# Fitting a helical minibinder to a clostridial collagen-like protein

The surface our binder covers is a patch of β-strands, largely hydrophobic and bordered by loops, on a collagen-like protein from Clostridium. All the structures and binding outcomes we discuss are computed, and none is measured.

Here is the target: MSFDNYCHHHHDHKPNKCFIPPKIQIPRQSGPMGPKGPKGDKGDPGIPGIPGGLLGFADFYNTTEQKLDHNKPIAFANKGISGGKPIVPNAAYTIFTLQKNAKYLVLFQISANGNTSIGLALNGTLIPSSVVTDTGNTDTIGFSIIETTATNYTLSVINNNNSNLNVKDEPSHLIFLQLA

And here is our starting binder, of 71 residues: DEEEEEELEKLLEKILEMLKKIKDRKKKKKLLKAIIEIFKVYGFGFGDVIAKFAKYFSPEELEEFAEEIQQ

A model of the two together, with the target as the first chain:
């Protein structure tokens, strides 16, 4: 793999337009790109303005109690902030269809009682590097870089613990940021 | 569109709050680097991002993260 720490899709930065087949492991964290004078006024010093052109973003959240057996998906039945290219949930809000040929930062924050083991499943297959375990706290937070190809990809947040997951009625979030 | 930009900014604030709750410094750094990559792609400067993050991290964390971000 002979490349610099960034690709040139935009200005002088942006990873290449690589099609990486889906895999169980999370991609390595490498890199992981004008004058927006008319629209760049928001980019002045201080709190940065939001650039135009983030391809998509969505926050799905839960405010009800859930008790989930091993390997069952968490529901995020409330659609919050969203924009750009959509993330399409199933009717139960437990399976989320991603855009094809895309790259996402996916984050979750789960408010639960007891010890937790929570991870992301891509097309029904757990991504081992996405699994977060926690003990005795109410918030389990994880994230992964997810890449899709020309086929359909679905994403779920699942209970990886052998015992029940007790999701609280305090807010839990599943957040998608489409990077490419 | 201005309304969409405001919503995205609120979402980024939510993500920063999540970062604050992460105890594992390695995970914090990984997520921070991913967020910075987003800002770089869409034209933000590192200084602006660090100033925004300053209220969520200790000075020691900011120094370490600044060094990592520069790489």
């Amino acid at each position: 793999m002979s490349f610099d720490n960034y690709c040139h899709h935009h200005h002088d930065h942006k990873p290449n337009k690589c099609f990486i087949p889906p895999k169980i492991q999370i991609p390595r964290q490498s890199g992981p790109m004008g004058p927006k004078g008319p629209k760049g006024d928001k980019g002045d010093p201080g709190i940065p303005g939001i650039p135009g052109g983030l391809l998509g973003f969505a926050d799905f959240y839960n405010t009800t109690e859930q008790k989930l057996d091993h390997n069952k998906p968490i529901a995020f039945a409330n659609k919050g902030i969203s924009g750009g290219k959509p993330i399409v949930p199933n009717a139960a809000y437990t399976i989320f269809t991603l855009q094809k040929n895309a790259k996402y930062l996916v984050l979750f924050q789960i408010s639960a009682n007891g010890n937790t083991s929570i991870g992301l499943a891509l097309n029904g297959t757990l991504i081992p590097s996405s699994v977060v375990t926690d003990t005795g706290n109410t918030d389990t937070i994880g994230f992964s870089i997810i890449e899709t190809t020309a086929t359909n990809y679905t994403l779920s947040v699942i209970n990886n613990n052998n015992s029940n997951l007790n999701v609280k009625d305090e807010p839990s979030h599943l957040i998608f940021l489409q990077l490419a | 569109d201005e309304e969409e930009e405001e919503e995205l900014e609120k979402l980024l604030e939510k993500i920063l709050e999540m970062l604050k709750k992460i105890k594992d410094r390695k995970k914090k750094k990984k997520l921070l680097k991913a967020i910075i990559e987003i800002f770089k792609v869409y034209g933000f400067g590192f200084g602006d991002v660090i100033a925004k993050f300053a209220k969520y991290f200790s000075p020691e964390e900011l120094e370490e993260f600044a060094e990592e971000i520069q790489q």

The binder's first helix lies across target F57, I81, I175 and I141, and its second across target F143, L105 and L179. Substitutions are always in the binder, and we compare each mutant with the parent, meaning the best design so far.

## I22L+L31I+D48L

Consider I22L+L31I+D48L. Relative to the parent, predicted affinity is sharply lowered. In the parent, binder I22 rests on target I141, binder L31 on target L107 and F143, and binder D48 has no lasting contact. The mutant cannot be placed reliably. Altered branching may spoil the fit at 22 or 31, but we cannot single out a substitution.

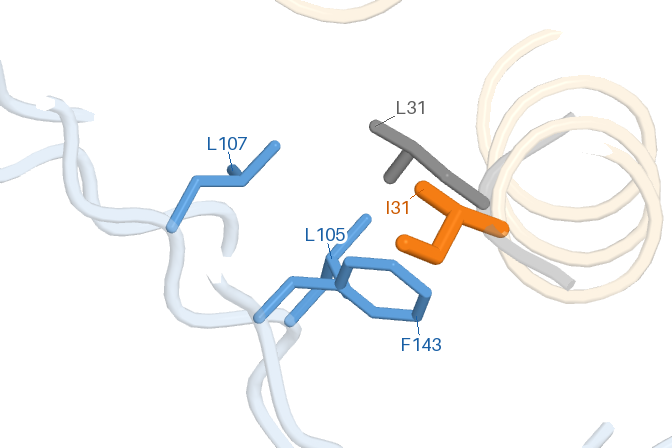
L31I laid onto the parent's pose near target L105, L107 and F143, with the old side chain gray, the new one orange and target residues blue. These views use one predicted model apiece and draw its polar contacts as dashes; only those that persist from model to model count as bonds in the text.

## M18W+K33E

In our computational screen, M18W+K33E is predicted to leave binding about unchanged. Binder W18 keeps the methionine's contacts with target Q109 and I141 and extends to H173 and I175, while binder position 33 stays off the target. There seems to be room for a large ring, without evident benefit.

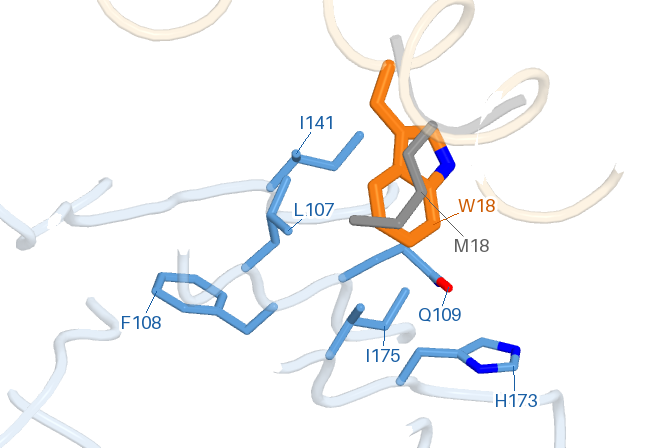
M18W beside target Q109, I141, H173 and I175.

## M18K+F44Y+D48Q

Now, when it comes to M18K+F44Y+D48Q, modelled binding gets much worse, and no dependable pose emerges. Of these binder positions, only 18 has steady target contacts in the parent. A charge against target I141 is a plausible cause, though the other substitutions could disturb the binder's own fold.

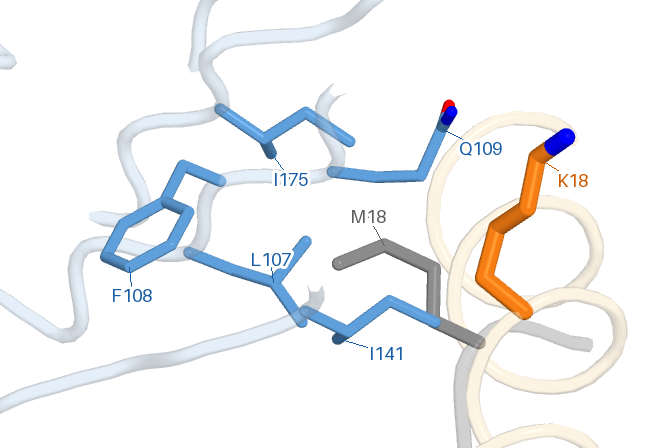
M18K near target L107, Q109, I141 and I175.

## K21E+L31Y

The K21E+L31Y mutant, modelled with the target, is seemingly no different as a binder. Binder position 21 trades its salt bridge with target D139 for a like-charge approach, but still touches I141. Binder Y31 keeps target F143 and loses L107. The pose adjusts, bringing binder L19 onto F143, which may compensate.

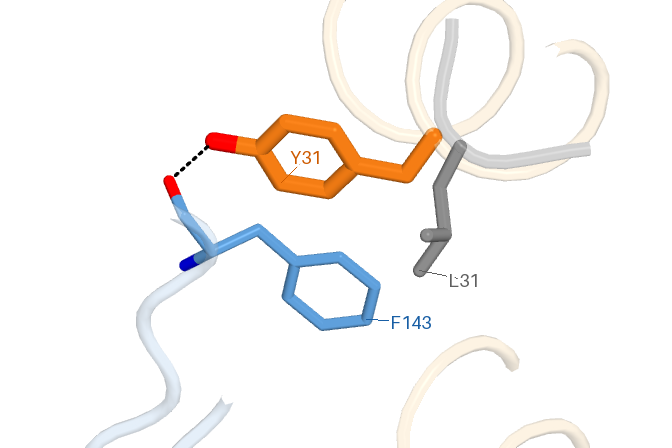
L31Y beside target F143, with the parent laid onto the new pose.

## L11K

With L11K, the predicted association deteriorates badly. Binder L11 sits among target F57, D59, I81 and I175, and with lysine there we get no trustworthy pose. Burying a charge in this mostly nonpolar site probably costs more than the nearby aspartate can repay.

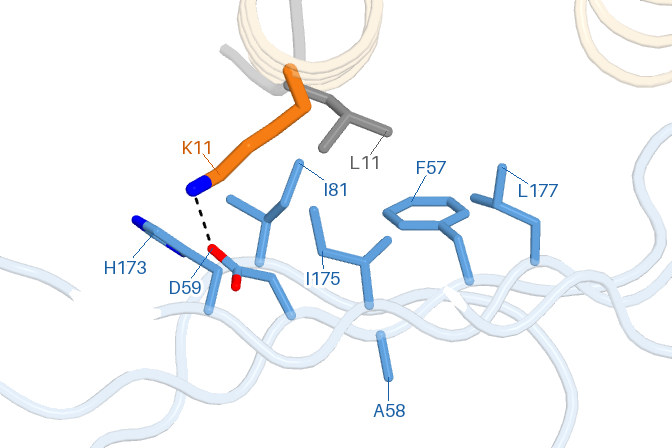
L11K among target F57, D59, I81 and I175.

## I38V

We make one substitution, I38V, and the predicted outcome is a large improvement. Valine touches the same target residues as isoleucine: L105, L177 and L179. The pose shifts, however, and binder K14 reaches target I175, binder V41 target L179, and binder Y42 target L55, while binder L8 leaves target L54. Removing a methyl group may let the helices settle more snugly. This mutant becomes the parent.

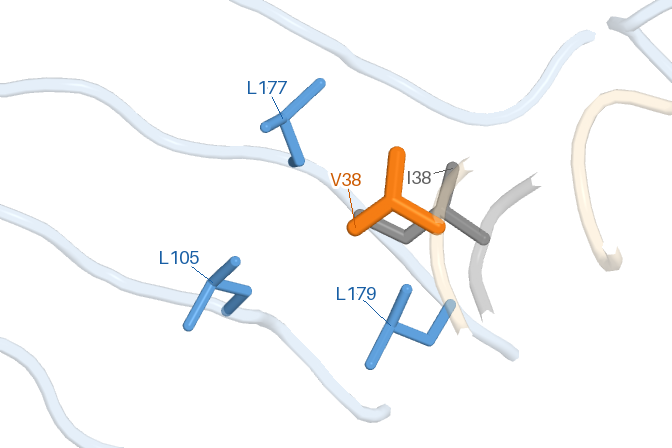
I38V against target L105, L177 and L179, with the earlier binder laid onto the new pose.

## D1A+Y42Q

Take D1A+Y42Q. Predicted affinity is neither clearly raised nor lowered. Binder Y42 lies against target I50 and L55 and hydrogen-bonds to the backbone of G56 and Q178; glutamine bonds to the backbone of target L54 instead. Binder position 1 stays free. New contacts from binder L8 and V38 to target L54 may offset the missing ring.

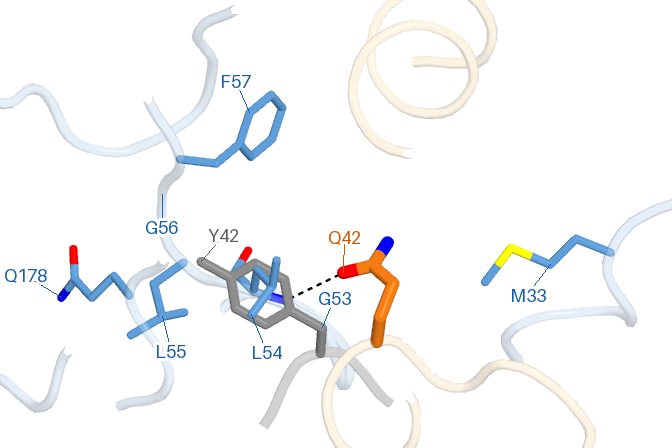
Y42Q near target L54, L55, G56 and Q178.

## L31E

L31E is predicted to weaken binding greatly. Glutamate still reaches target F143 but loses L107, and binder K27 and K30 slip off F143. Tyrosine also gives up L107 without a predicted penalty, so the likelier problem is a carboxylate in hydrophobic surroundings.

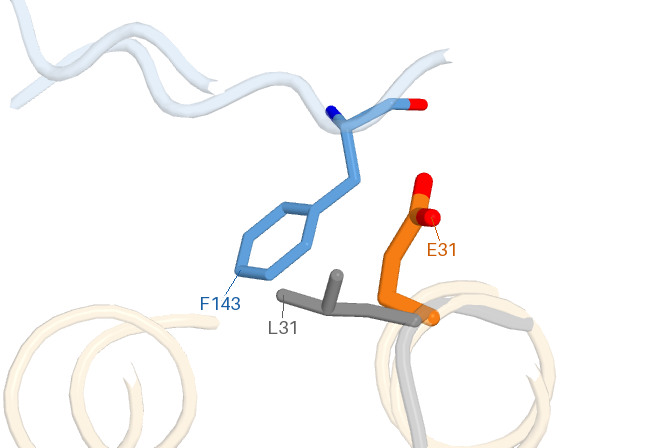
L31E beside target F143, with the parent laid onto the new pose.

## D1G+K27R

As for D1G+K27R, computed binding gets better. Binder R27 retains the lysine's hydrogen bond to the backbone of target I141 and swaps contact with F143 for V132. In the shifted pose, binder E37 forms a salt bridge with target K103. Binder position 1 remains away from the target, making arginine the likelier contributor, although it is not tested alone. Both substitutions carry forward.

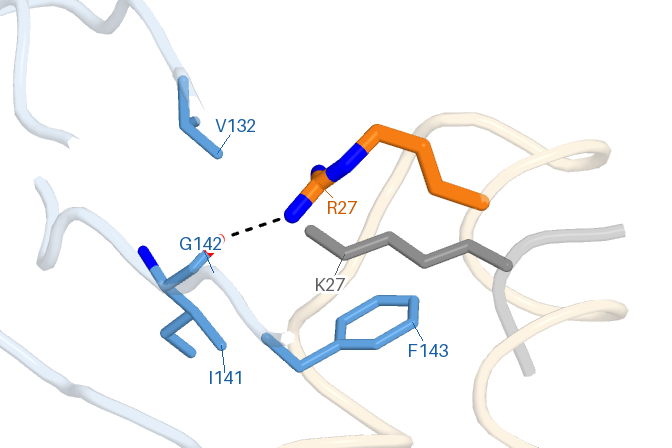
K27R near target V132, I141 and F143.

## V41A+Y42H

Modelled in the complex, V41A+Y42H appears to be a weaker binder. Binder A41 leaves target L179 and only grazes G52 and G53. Binder H42 has no stable contact, forfeiting the tyrosine's hydrogen bonds to the backbone of target G56 and Q178. Shrinking both neighbors may loosen this end of the second helix.

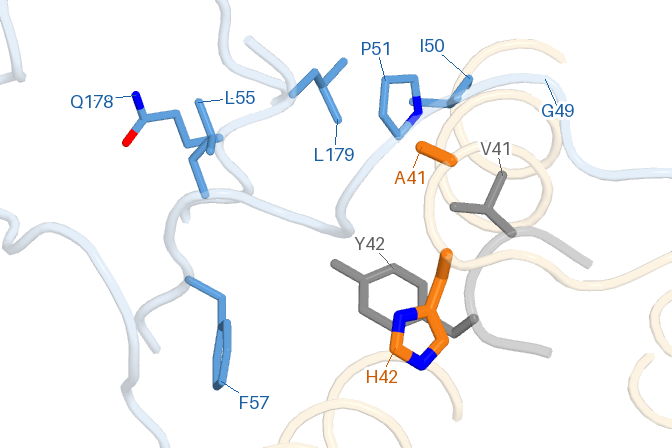
V41A+Y42H near target L55, F57, Q178 and L179.

## I15V+V41A

With I15V+V41A, the modelled association seems to hold. Binder V15 keeps target L107 and I175 but loses L177, which binder L12 picks up. This time binder A41 stays on target L179, so alanine here need not break that contact.

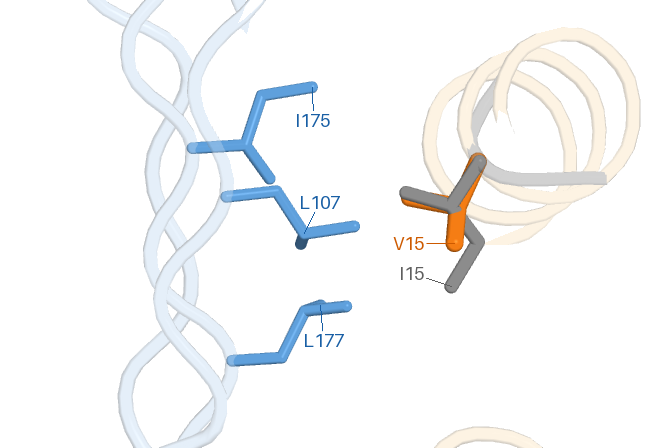
I15V near target L107, I175 and L177, with the parent laid onto the new pose.

## A54F

Next comes A54F, and the predicted outcome is a decline. Binder A54, in the third helix, has no regular partner on the target, whereas phenylalanine reaches target I24. But binder E7 loses target I81, binder L31 loses target L105, and the salt bridge to target K103 breaks. The peripheral gain apparently pulls the binder off better contacts.

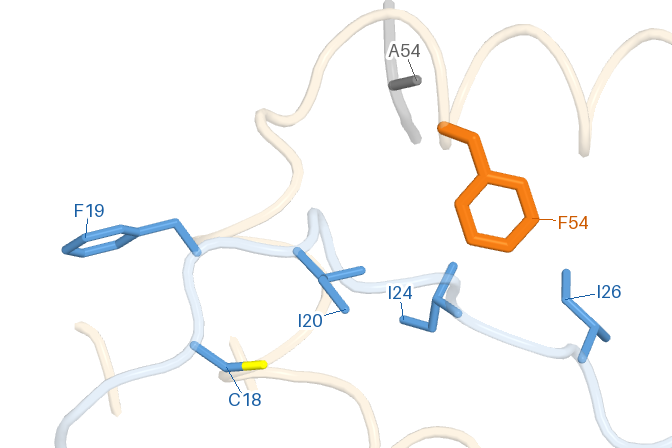
A54F near target F19, I20, I24 and I26.

## E7K+L11V+Y42H

Consider E7K+L11V+Y42H. Expected affinity stays about level with the parent's. Of its target partners F57, I81, I175 and L177, binder position 11 retains only I81, but binder K7 now covers F57 as well as I81, and binder L12 reaches L177. Binder H42 touches target L55 and keeps the hydrogen bond to the backbone of Q178. Neighbors may be filling in for the smaller side chains.

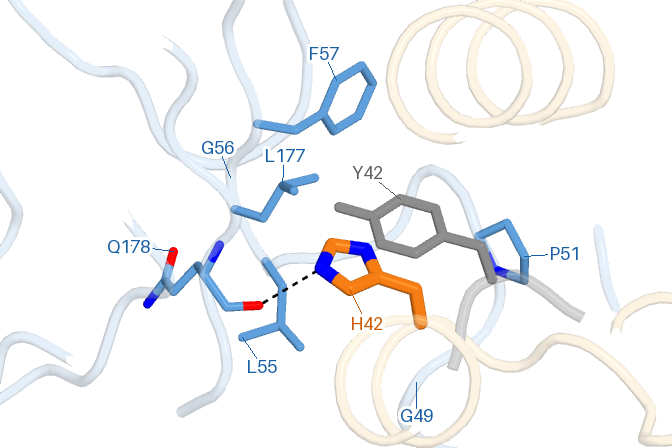
Y42H near target L55, G56 and Q178.

## E4A+I36A+I69M

Our calculations predict that E4A+I36A+I69M strengthens binding. Binder position 4 only brushes the target before and after, and position 36 stays clear of it. Binder M69, unlike the isoleucine, rests on target P27, as binder Q70 now does. The fourth helix may gain a foothold on this loop, but we cannot divide the credit. All three substitutions join the parent.

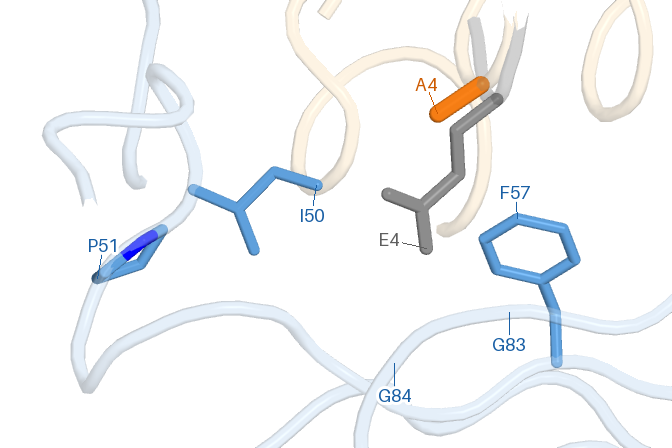
E4A near target F57, G83 and G84.

## L31M

When it comes to L31M, predicted binding gets far worse. Methionine keeps target L107 and F143 but loses L105; farther away, binder F46 leaves target I26 and binder Q70 leaves target P27. Hydrophobicity alone seems insufficient here. Shape may matter too, though the contacts do not fully explain so large a drop.

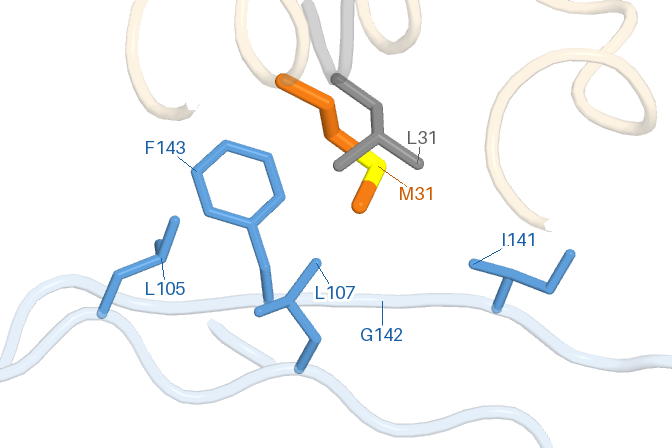
L31M among target L105, L107 and F143.

## L11Q

The L11Q mutant looks like a much weaker binder in the model. Glutamine keeps target F57 and I175 and adds a hydrogen bond to the backbone of A58, but loses I81 and L177. Since valine is tolerated in combination despite losing more of this packing, polarity is the likelier trouble, as with lysine.

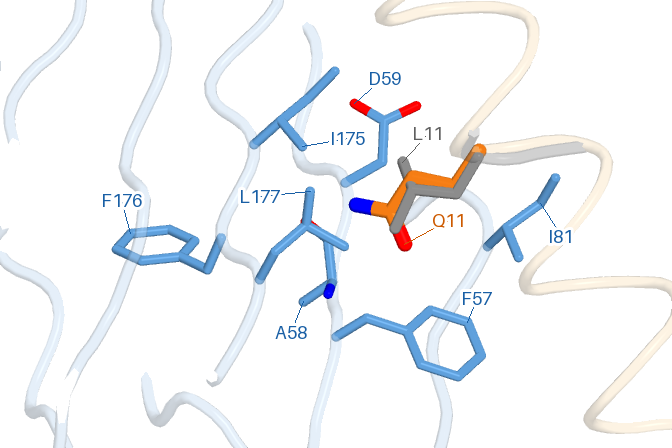
L11Q among target F57, A58, I81, I175 and L177, with the parent laid onto the new pose.

## What this target wants

The best design carries D1G+E4A+K27R+I36A+I38V+I69M, and is predicted to bind far better than the start, with a confidently modelled interface.

Its sequence is: GEEAEEELEKLLEKILEMLKKIKDRKRKKKLLKAIAEVFKVYGFGFGDVIAKFAKYFSPEELEEFAEEMQQ

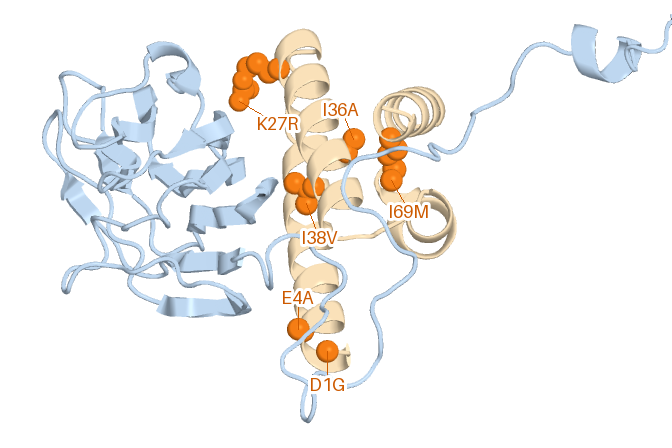
The whole final complex, with the target pale blue, the binder pale orange and side chains that differ from the start as orange spheres.

The predictions favor a nonpolar core of well-fitted side chains. Binder position 11 suits leucine against target F57, I81, I175 and L177, with binder I15 and M18 continuing the stripe toward target L107 and I141. Binder position 31 suits leucine against target L105, L107 and F143, although tyrosine is tolerated in an earlier parent alongside K21E. At binder position 38, over target L105, L177 and L179, valine is clearly preferred to isoleucine.

Around that core, the favored design has binder R27 and Y42 hydrogen-bonding to target backbone, binder E37 paired with target K103, and binder M69 on target P27. The evidence for these comes from combined substitutions, and binder position 42 can accept other residues.

The predictions argue against lysine or glutamine at binder position 11, glutamate or methionine at 31, a bulky ring at 54, shrinking 41 and 42 together and, less certainly, lysine at 18. They favor an added contact at the rim only when the hydrophobic core stays seated.